Biochemist: A tyrosine on one of the target's strands touches several parts of the binder at once. The target is a PilZ domain-containing protein from Alphaproteobacteria, and the binder is a 67-residue minibinder.

The target sequence is MIWNYVREQKPRATNRRRYRRHTVAQMRAEIDQTKARIQDISEASVRVIGAPSWLVPGQGIAMRLIFPTPKKEIRIPIYGQVLRRSEIGLIVIYSRPLDHWSISFKTLIDAGHNLVSA

The starting binder is SPEQEAERYRNFTPRGKKFFYDAMLEYIQKSKAEGASPKLLESIKEYIRRAAMDPEYLAELIAEIDS

How do they meet?

Structural biologist: That tyrosine is the target's Tyr79. Binder helix 1 lies beside it, helix 2 crosses the neighboring strands, and helix 3 reaches the loop around target Arg96. Every structure and binding outcome here is computed, not measured. Each mutant is built on and compared with the incumbent, the best design so far.

Biochemist: Should I expect Phe20Glu in the binder to leave binding intact, or change it?

Structural biologist: Change it, much for the worse, by prediction. Phe20 in helix 2 rests against target Ala62, Ile78 and Tyr79. With glutamate, no reliable complex emerges, probably because burying a charge on this nonpolar patch is costly.

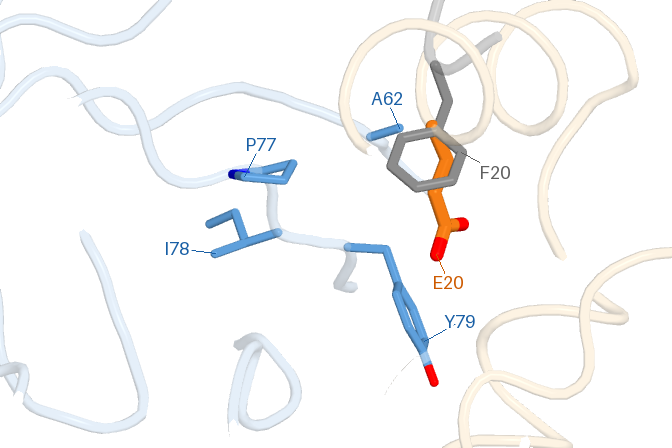
Phe20Glu near target Ala62, Pro77, Ile78 and Tyr79, with the old side chain gray, the new one orange and target residues blue. Throughout, dashed lines are the polar contacts of just the one model drawn; some don't hold up in repeat predictions, and the text doesn't count them.

Biochemist: Is Phe19Glu, next door, predicted to be the better binder?

Structural biologist: No, predicted comparable. Phe19 covers target Asp32, Ala62, Met63 and Arg64, whereas glutamate touches only the like-charged Asp32. This ring seems more dispensable than its neighbor, though the incumbent stays.

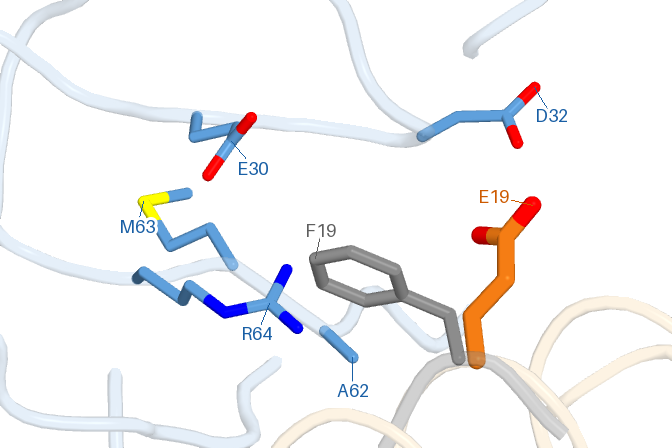
Phe19Glu with target Glu30, Asp32, Ala62, Met63 and Arg64.

Biochemist: How does Phe20His affect affinity?

Structural biologist: Predicted affinity falls sharply. Histidine still meets target Ala62 and Tyr79 but loses Ile78, and binder Tyr47 and Ala51 lose hydrogen bonds to target Pro77 and Tyr79. A polar ring appears to suit this patch poorly.

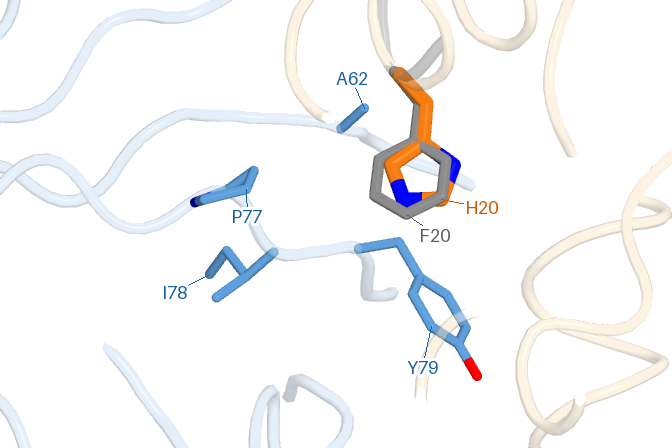
Phe20His with target Ala62, Pro77, Ile78 and Tyr79.

Biochemist: Does Phe20Leu improve, impair or maintain binding?

Structural biologist: It likely maintains it in the model, so Phe20 stays. Leucine touches the same target residues as histidine and also misses Ile78. That suggests nonpolar character matters more than a ring or that particular contact.

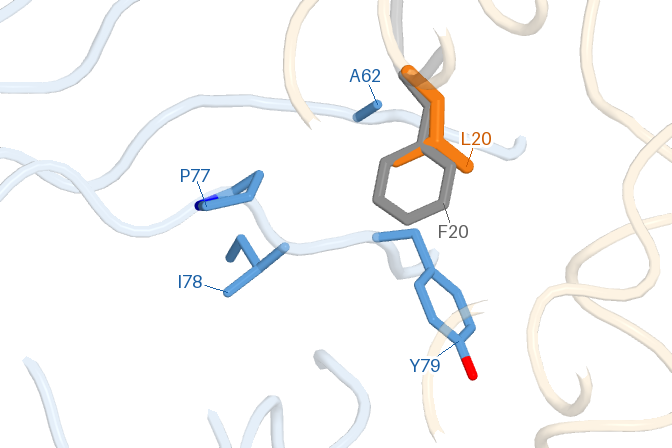
Phe20Leu with target Ala62, Pro77, Ile78 and Tyr79.

Biochemist: Is Glu34Val harmful or helpful?

Structural biologist: Neither, the prediction says. Glu34 in helix 2 forms a salt bridge with target Lys72, while valine makes no lasting contact. The bridge seems to add little, perhaps because water competes for both charges. The incumbent stands.

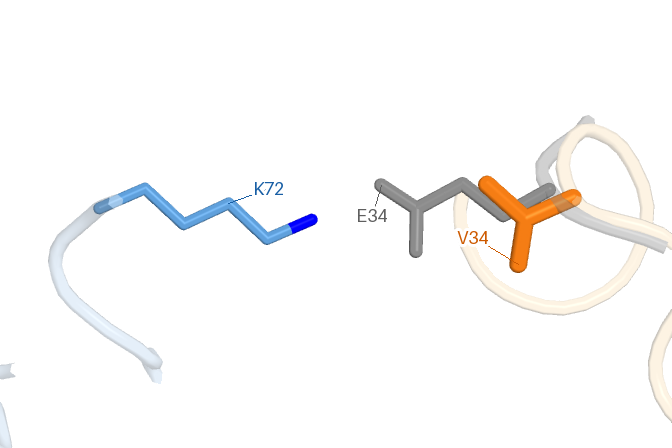
Glu34Val with target Lys72.

Biochemist: Where does Glu7Gln land relative to the incumbent?

Structural biologist: Above it in predicted binding, so it takes over. Neither side chain at this helix 1 position holds a contact with the target, leaving the gain unexplained.

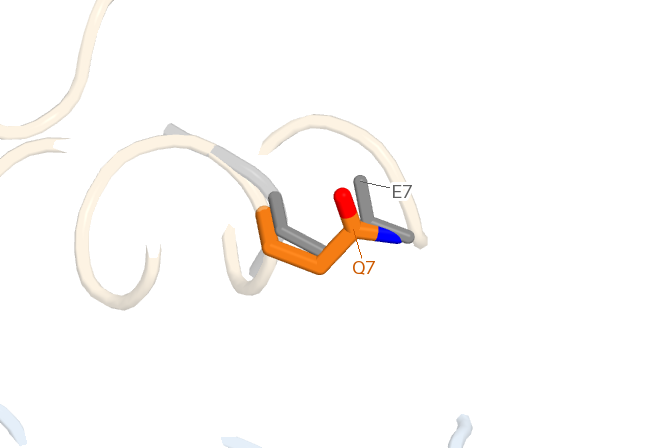
Glu7Gln, with no target residue near enough to draw.

Biochemist: Should I expect Arg8Leu, Phe12Arg, Phe20Asn and Glu26Met together to change binding?

Structural biologist: Yes, expect it to be far worse, with no dependable pose. In the incumbent, Arg8 hydrogen-bonds to target Ser95, Phe12 lies on Gly60, Ile61, Ala62 and Tyr79, Phe20 covers its patch, and Glu26 pairs with Arg64. Making both phenylalanines polar is a plausible cause, but no single mutation can be blamed.

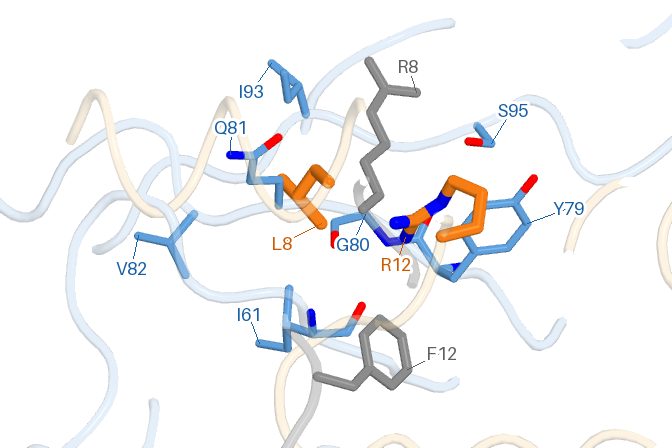
Arg8Leu and Phe12Arg laid onto the earlier design's pose, near target Ile61, Tyr79, Gly80, Gln81 and Ser95.

Biochemist: Is Glu5Pro predicted to bind better?

Structural biologist: No, predicted worse. Glu5 in helix 1 hydrogen-bonds to target Tyr79 and Ser95, which proline fails to do. Binder Arg8 also slips off Tyr79, Gly80 and Gln81, so those bonds may help seat the helix.

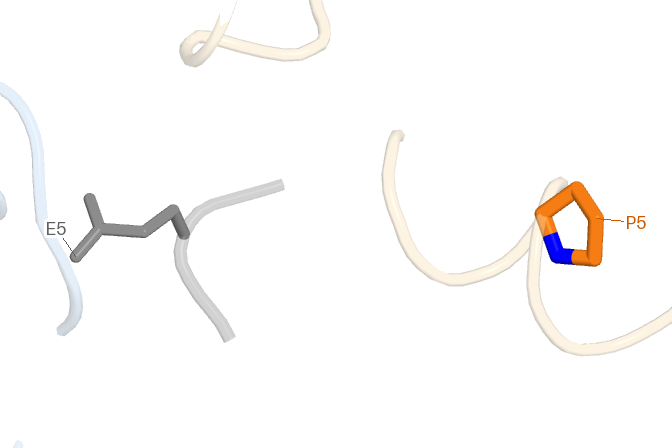
Glu5Pro, with the old binder laid onto the new pose and no target residue near enough to draw.

Biochemist: What does Ser43Glu do to affinity?

Structural biologist: Predicted affinity increases, making this the incumbent. Both side chains touch target Asp99 from helix 3, and glutamate brings like charges together, so local chemistry does not explain it. Binder Thr13 now reaches target Trp54 and Phe19 reaches Ile31, which may reflect a useful shift in fit.

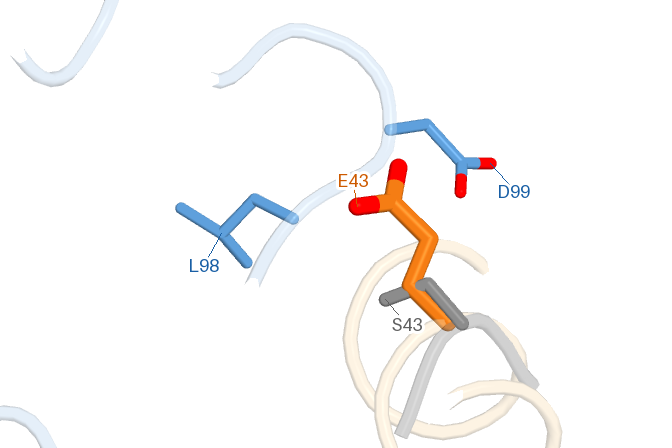
Ser43Glu with target Leu98 and Asp99.

Biochemist: Would Arg50Asp improve, impair or maintain binding?

Structural biologist: It likely impairs it severely, going by the model. Arg50 in helix 3 hydrogen-bonds to the backbone of target Arg96, whereas aspartate only grazes Tyr79. A long hydrogen-bond donor seems more useful here than a charge opposite to Arg96.

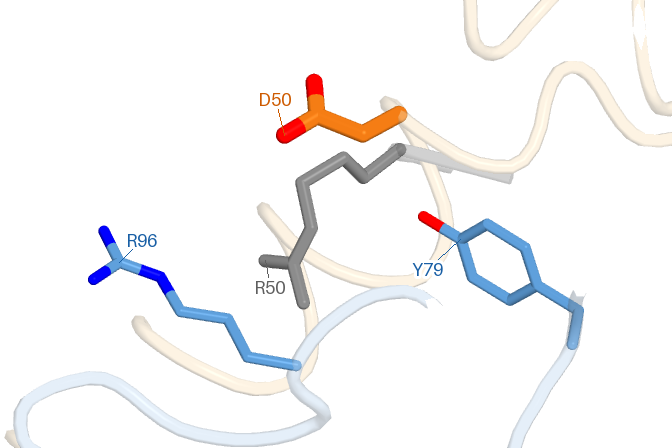
Arg50Asp with target Tyr79 and Arg96.

Biochemist: Is Phe20Asp harmful or helpful?

Structural biologist: Very harmful, as computed. Phenylalanine's packing against target Ala62, Ile78 and Tyr79 gives way to no credible pose. As with glutamate, the patch apparently cannot compensate a carboxylate for losing its water.

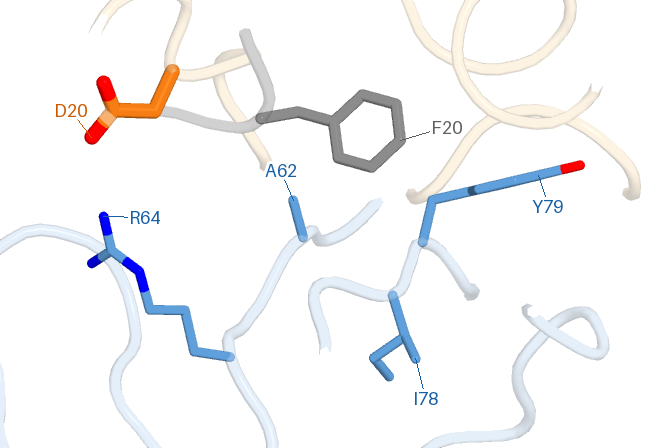
Phe20Asp laid onto the earlier design's pose, near target Ala62, Arg64, Ile78 and Tyr79.

Biochemist: Where does Phe12Trp land?

Structural biologist: Far below the incumbent in predicted binding. In the loop after helix 1, tryptophan retains target Gly60, Ala62 and Tyr79 but loses Ile61. Binder Glu5 loses its bond to target Ser95, and Arg8 leaves Tyr79 and Ile93. The larger ring may push helix 1 out of place.

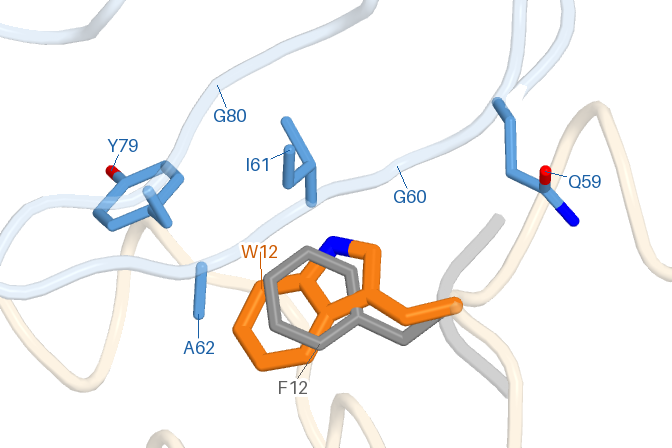
Phe12Trp with target Gln59, Gly60, Ile61, Ala62, Tyr79 and Gly80.

Biochemist: Should I expect Ala6Arg to leave binding intact?

Structural biologist: No, expect a change for the worse. Neither residue steadily touches the target, but neighboring Glu5 loses its hydrogen bond to target Ser95. Any effect from this helix 1 position is presumably indirect.

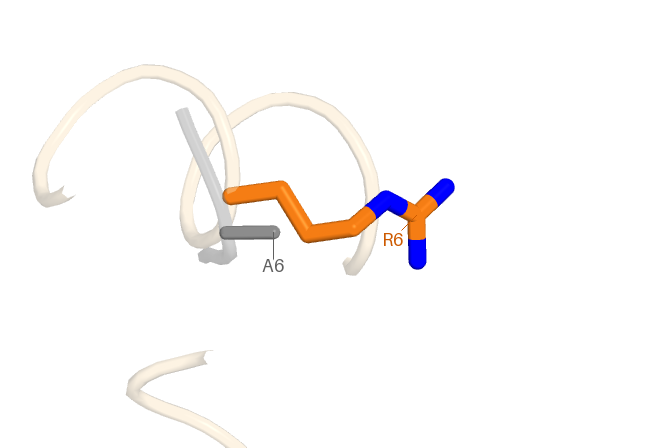
Ala6Arg, with no target residue near enough to draw.

Biochemist: Is Glu5Gln predicted to be the better binder?

Structural biologist: No, predicted worse. Despite its similar size, glutamine keeps neither hydrogen bond to target Tyr79 and Ser95, and binder Arg8 again leaves Tyr79. Together with proline, this suggests the carboxylate itself matters as an acceptor.

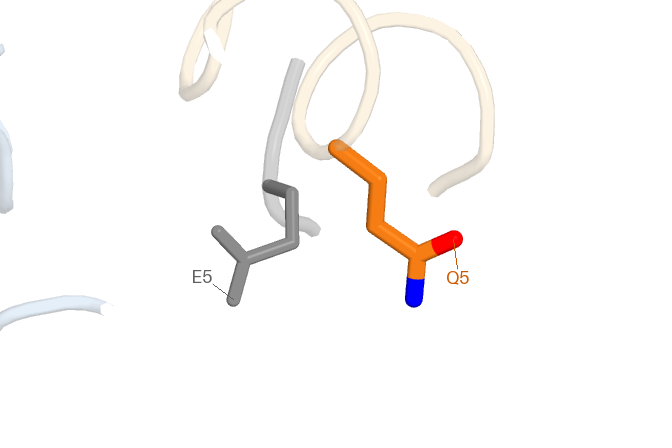
Glu5Gln, with the old binder laid onto the new pose and no target residue near enough to draw.

Biochemist: How do Ser1Asn, Phe12Met, Lys39Glu and Ala51Pro together affect affinity?

Structural biologist: Predicted affinity increases, and all four carry forward. Met12 preserves phenylalanine's contacts, including target Ile61. Pro51, just past helix 3, still leans on Tyr79 but lacks alanine's backbone hydrogen bond to it. Positions 1 and 39 stay clear of the target, while binder Glu43 gains a hydrogen bond to the backbone of target Asp99. The credit cannot be divided among them.

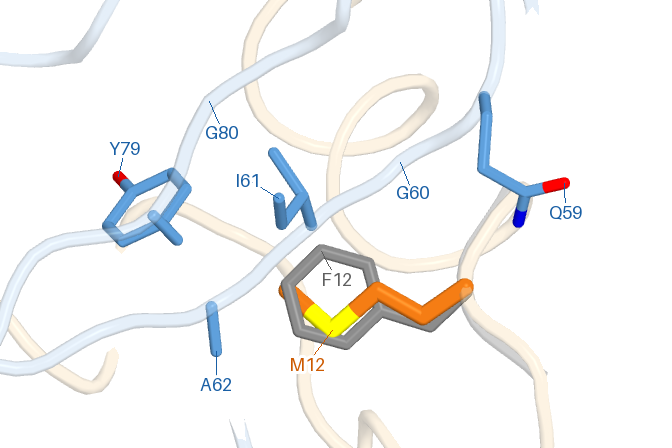
Phe12Met with target Gln59, Gly60, Ile61, Ala62, Tyr79 and Gly80.

Biochemist: Does Arg8Trp improve, impair or maintain binding?

Structural biologist: It likely maintains it, by prediction, and Arg8 stays. Both lie against target Tyr79, Gly80 and Gln81. Tryptophan spreads onto Ile93, Tyr94 and Ser95, but the hydrogen bonds from binder positions 8 and 5 to Ser95 disappear. Extra packing may simply offset them.

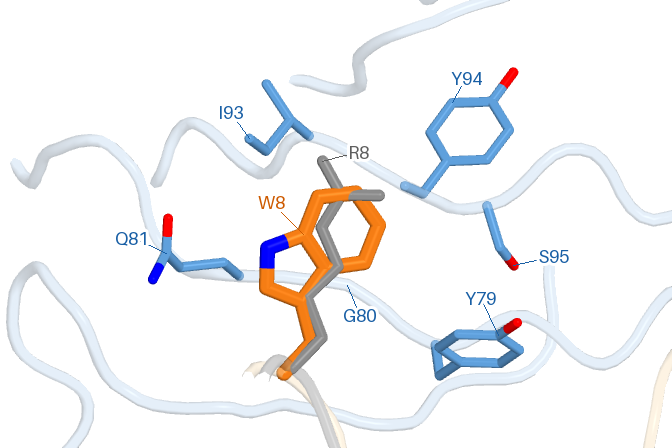
Arg8Trp with target Tyr79, Gly80, Gln81, Ile93, Tyr94 and Ser95.

Biochemist: Is Gln7Glu harmful or helpful?

Structural biologist: Neither, in the model, so Gln7 remains. Again neither residue engages the target. Since this reverses an earlier gain at no evident cost, that gain may be fragile or depend on the surrounding sequence.

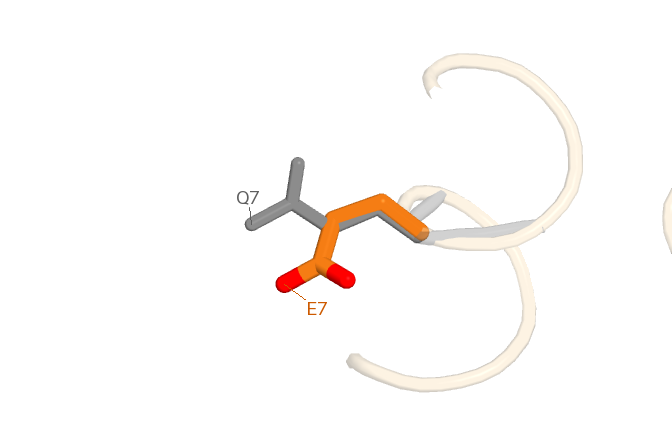
Gln7Glu, with no target residue near enough to draw.

Biochemist: Where does Arg15His land?

Structural biologist: On par in predicted binding, so the incumbent holds. Histidine in helix 2 still touches target Asp32 but gives up arginine's salt bridge, which therefore seems expendable.

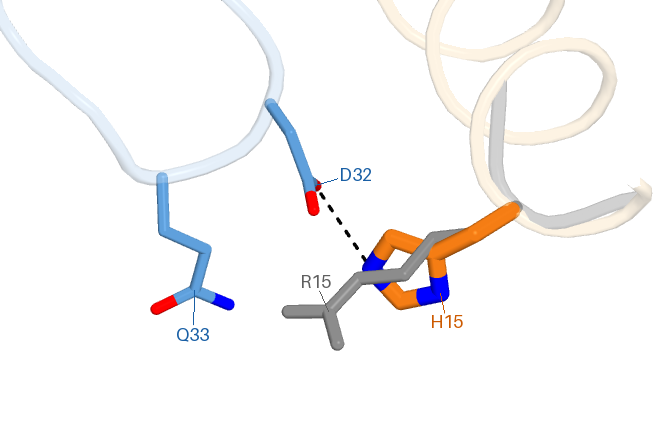
Arg15His with target Asp32 and Gln33.

Biochemist: Which design is best overall?

Structural biologist: The one carrying Ser1Asn, Glu7Gln, Phe12Met, Lys39Glu, Ser43Glu and Ala51Pro. It is predicted to bind far better than the start, with a confidently modelled interface.

Its sequence is NPEQEAQRYRNMTPRGKKFFYDAMLEYIQKSKAEGASPELLEEIKEYIRRPAMDPEYLAELIAEIDS

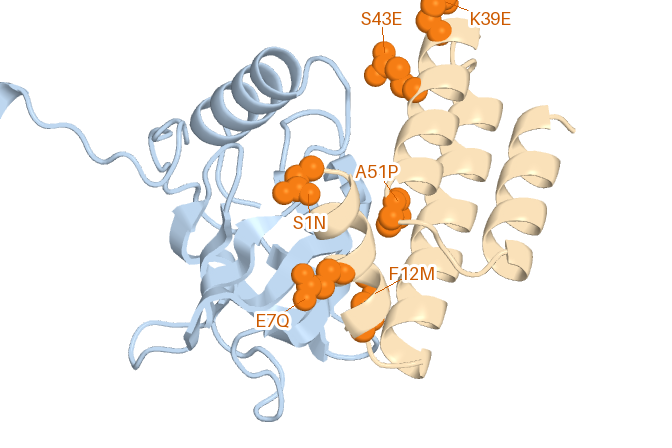
The final complex, with the target pale blue, the binder pale orange and side chains that differ from the start as orange spheres.

Biochemist: So what does this target want from a binder?

Structural biologist: The predictions favor nonpolar cover over target Ala62 and Tyr79: phenylalanine or leucine at binder position 20, and methionine or phenylalanine at 12. Around that, they favor Glu5 hydrogen-bonding to target Tyr79 and Ser95, and Arg50 reaching the backbone of target Arg96. Glutamate is preferred to serine at 43, and position 8 accepts arginine or tryptophan. Binder Met24, Tyr27 and Tyr47 also contact target Pro77, though no mutant tests them.

The ring at binder position 19 and the salt bridges from 15 and 34 each look optional. The predictions argue against polar or charged residues at 20, tryptophan at 12, aspartate at 50, arginine at 6 and losing the carboxylate at 5.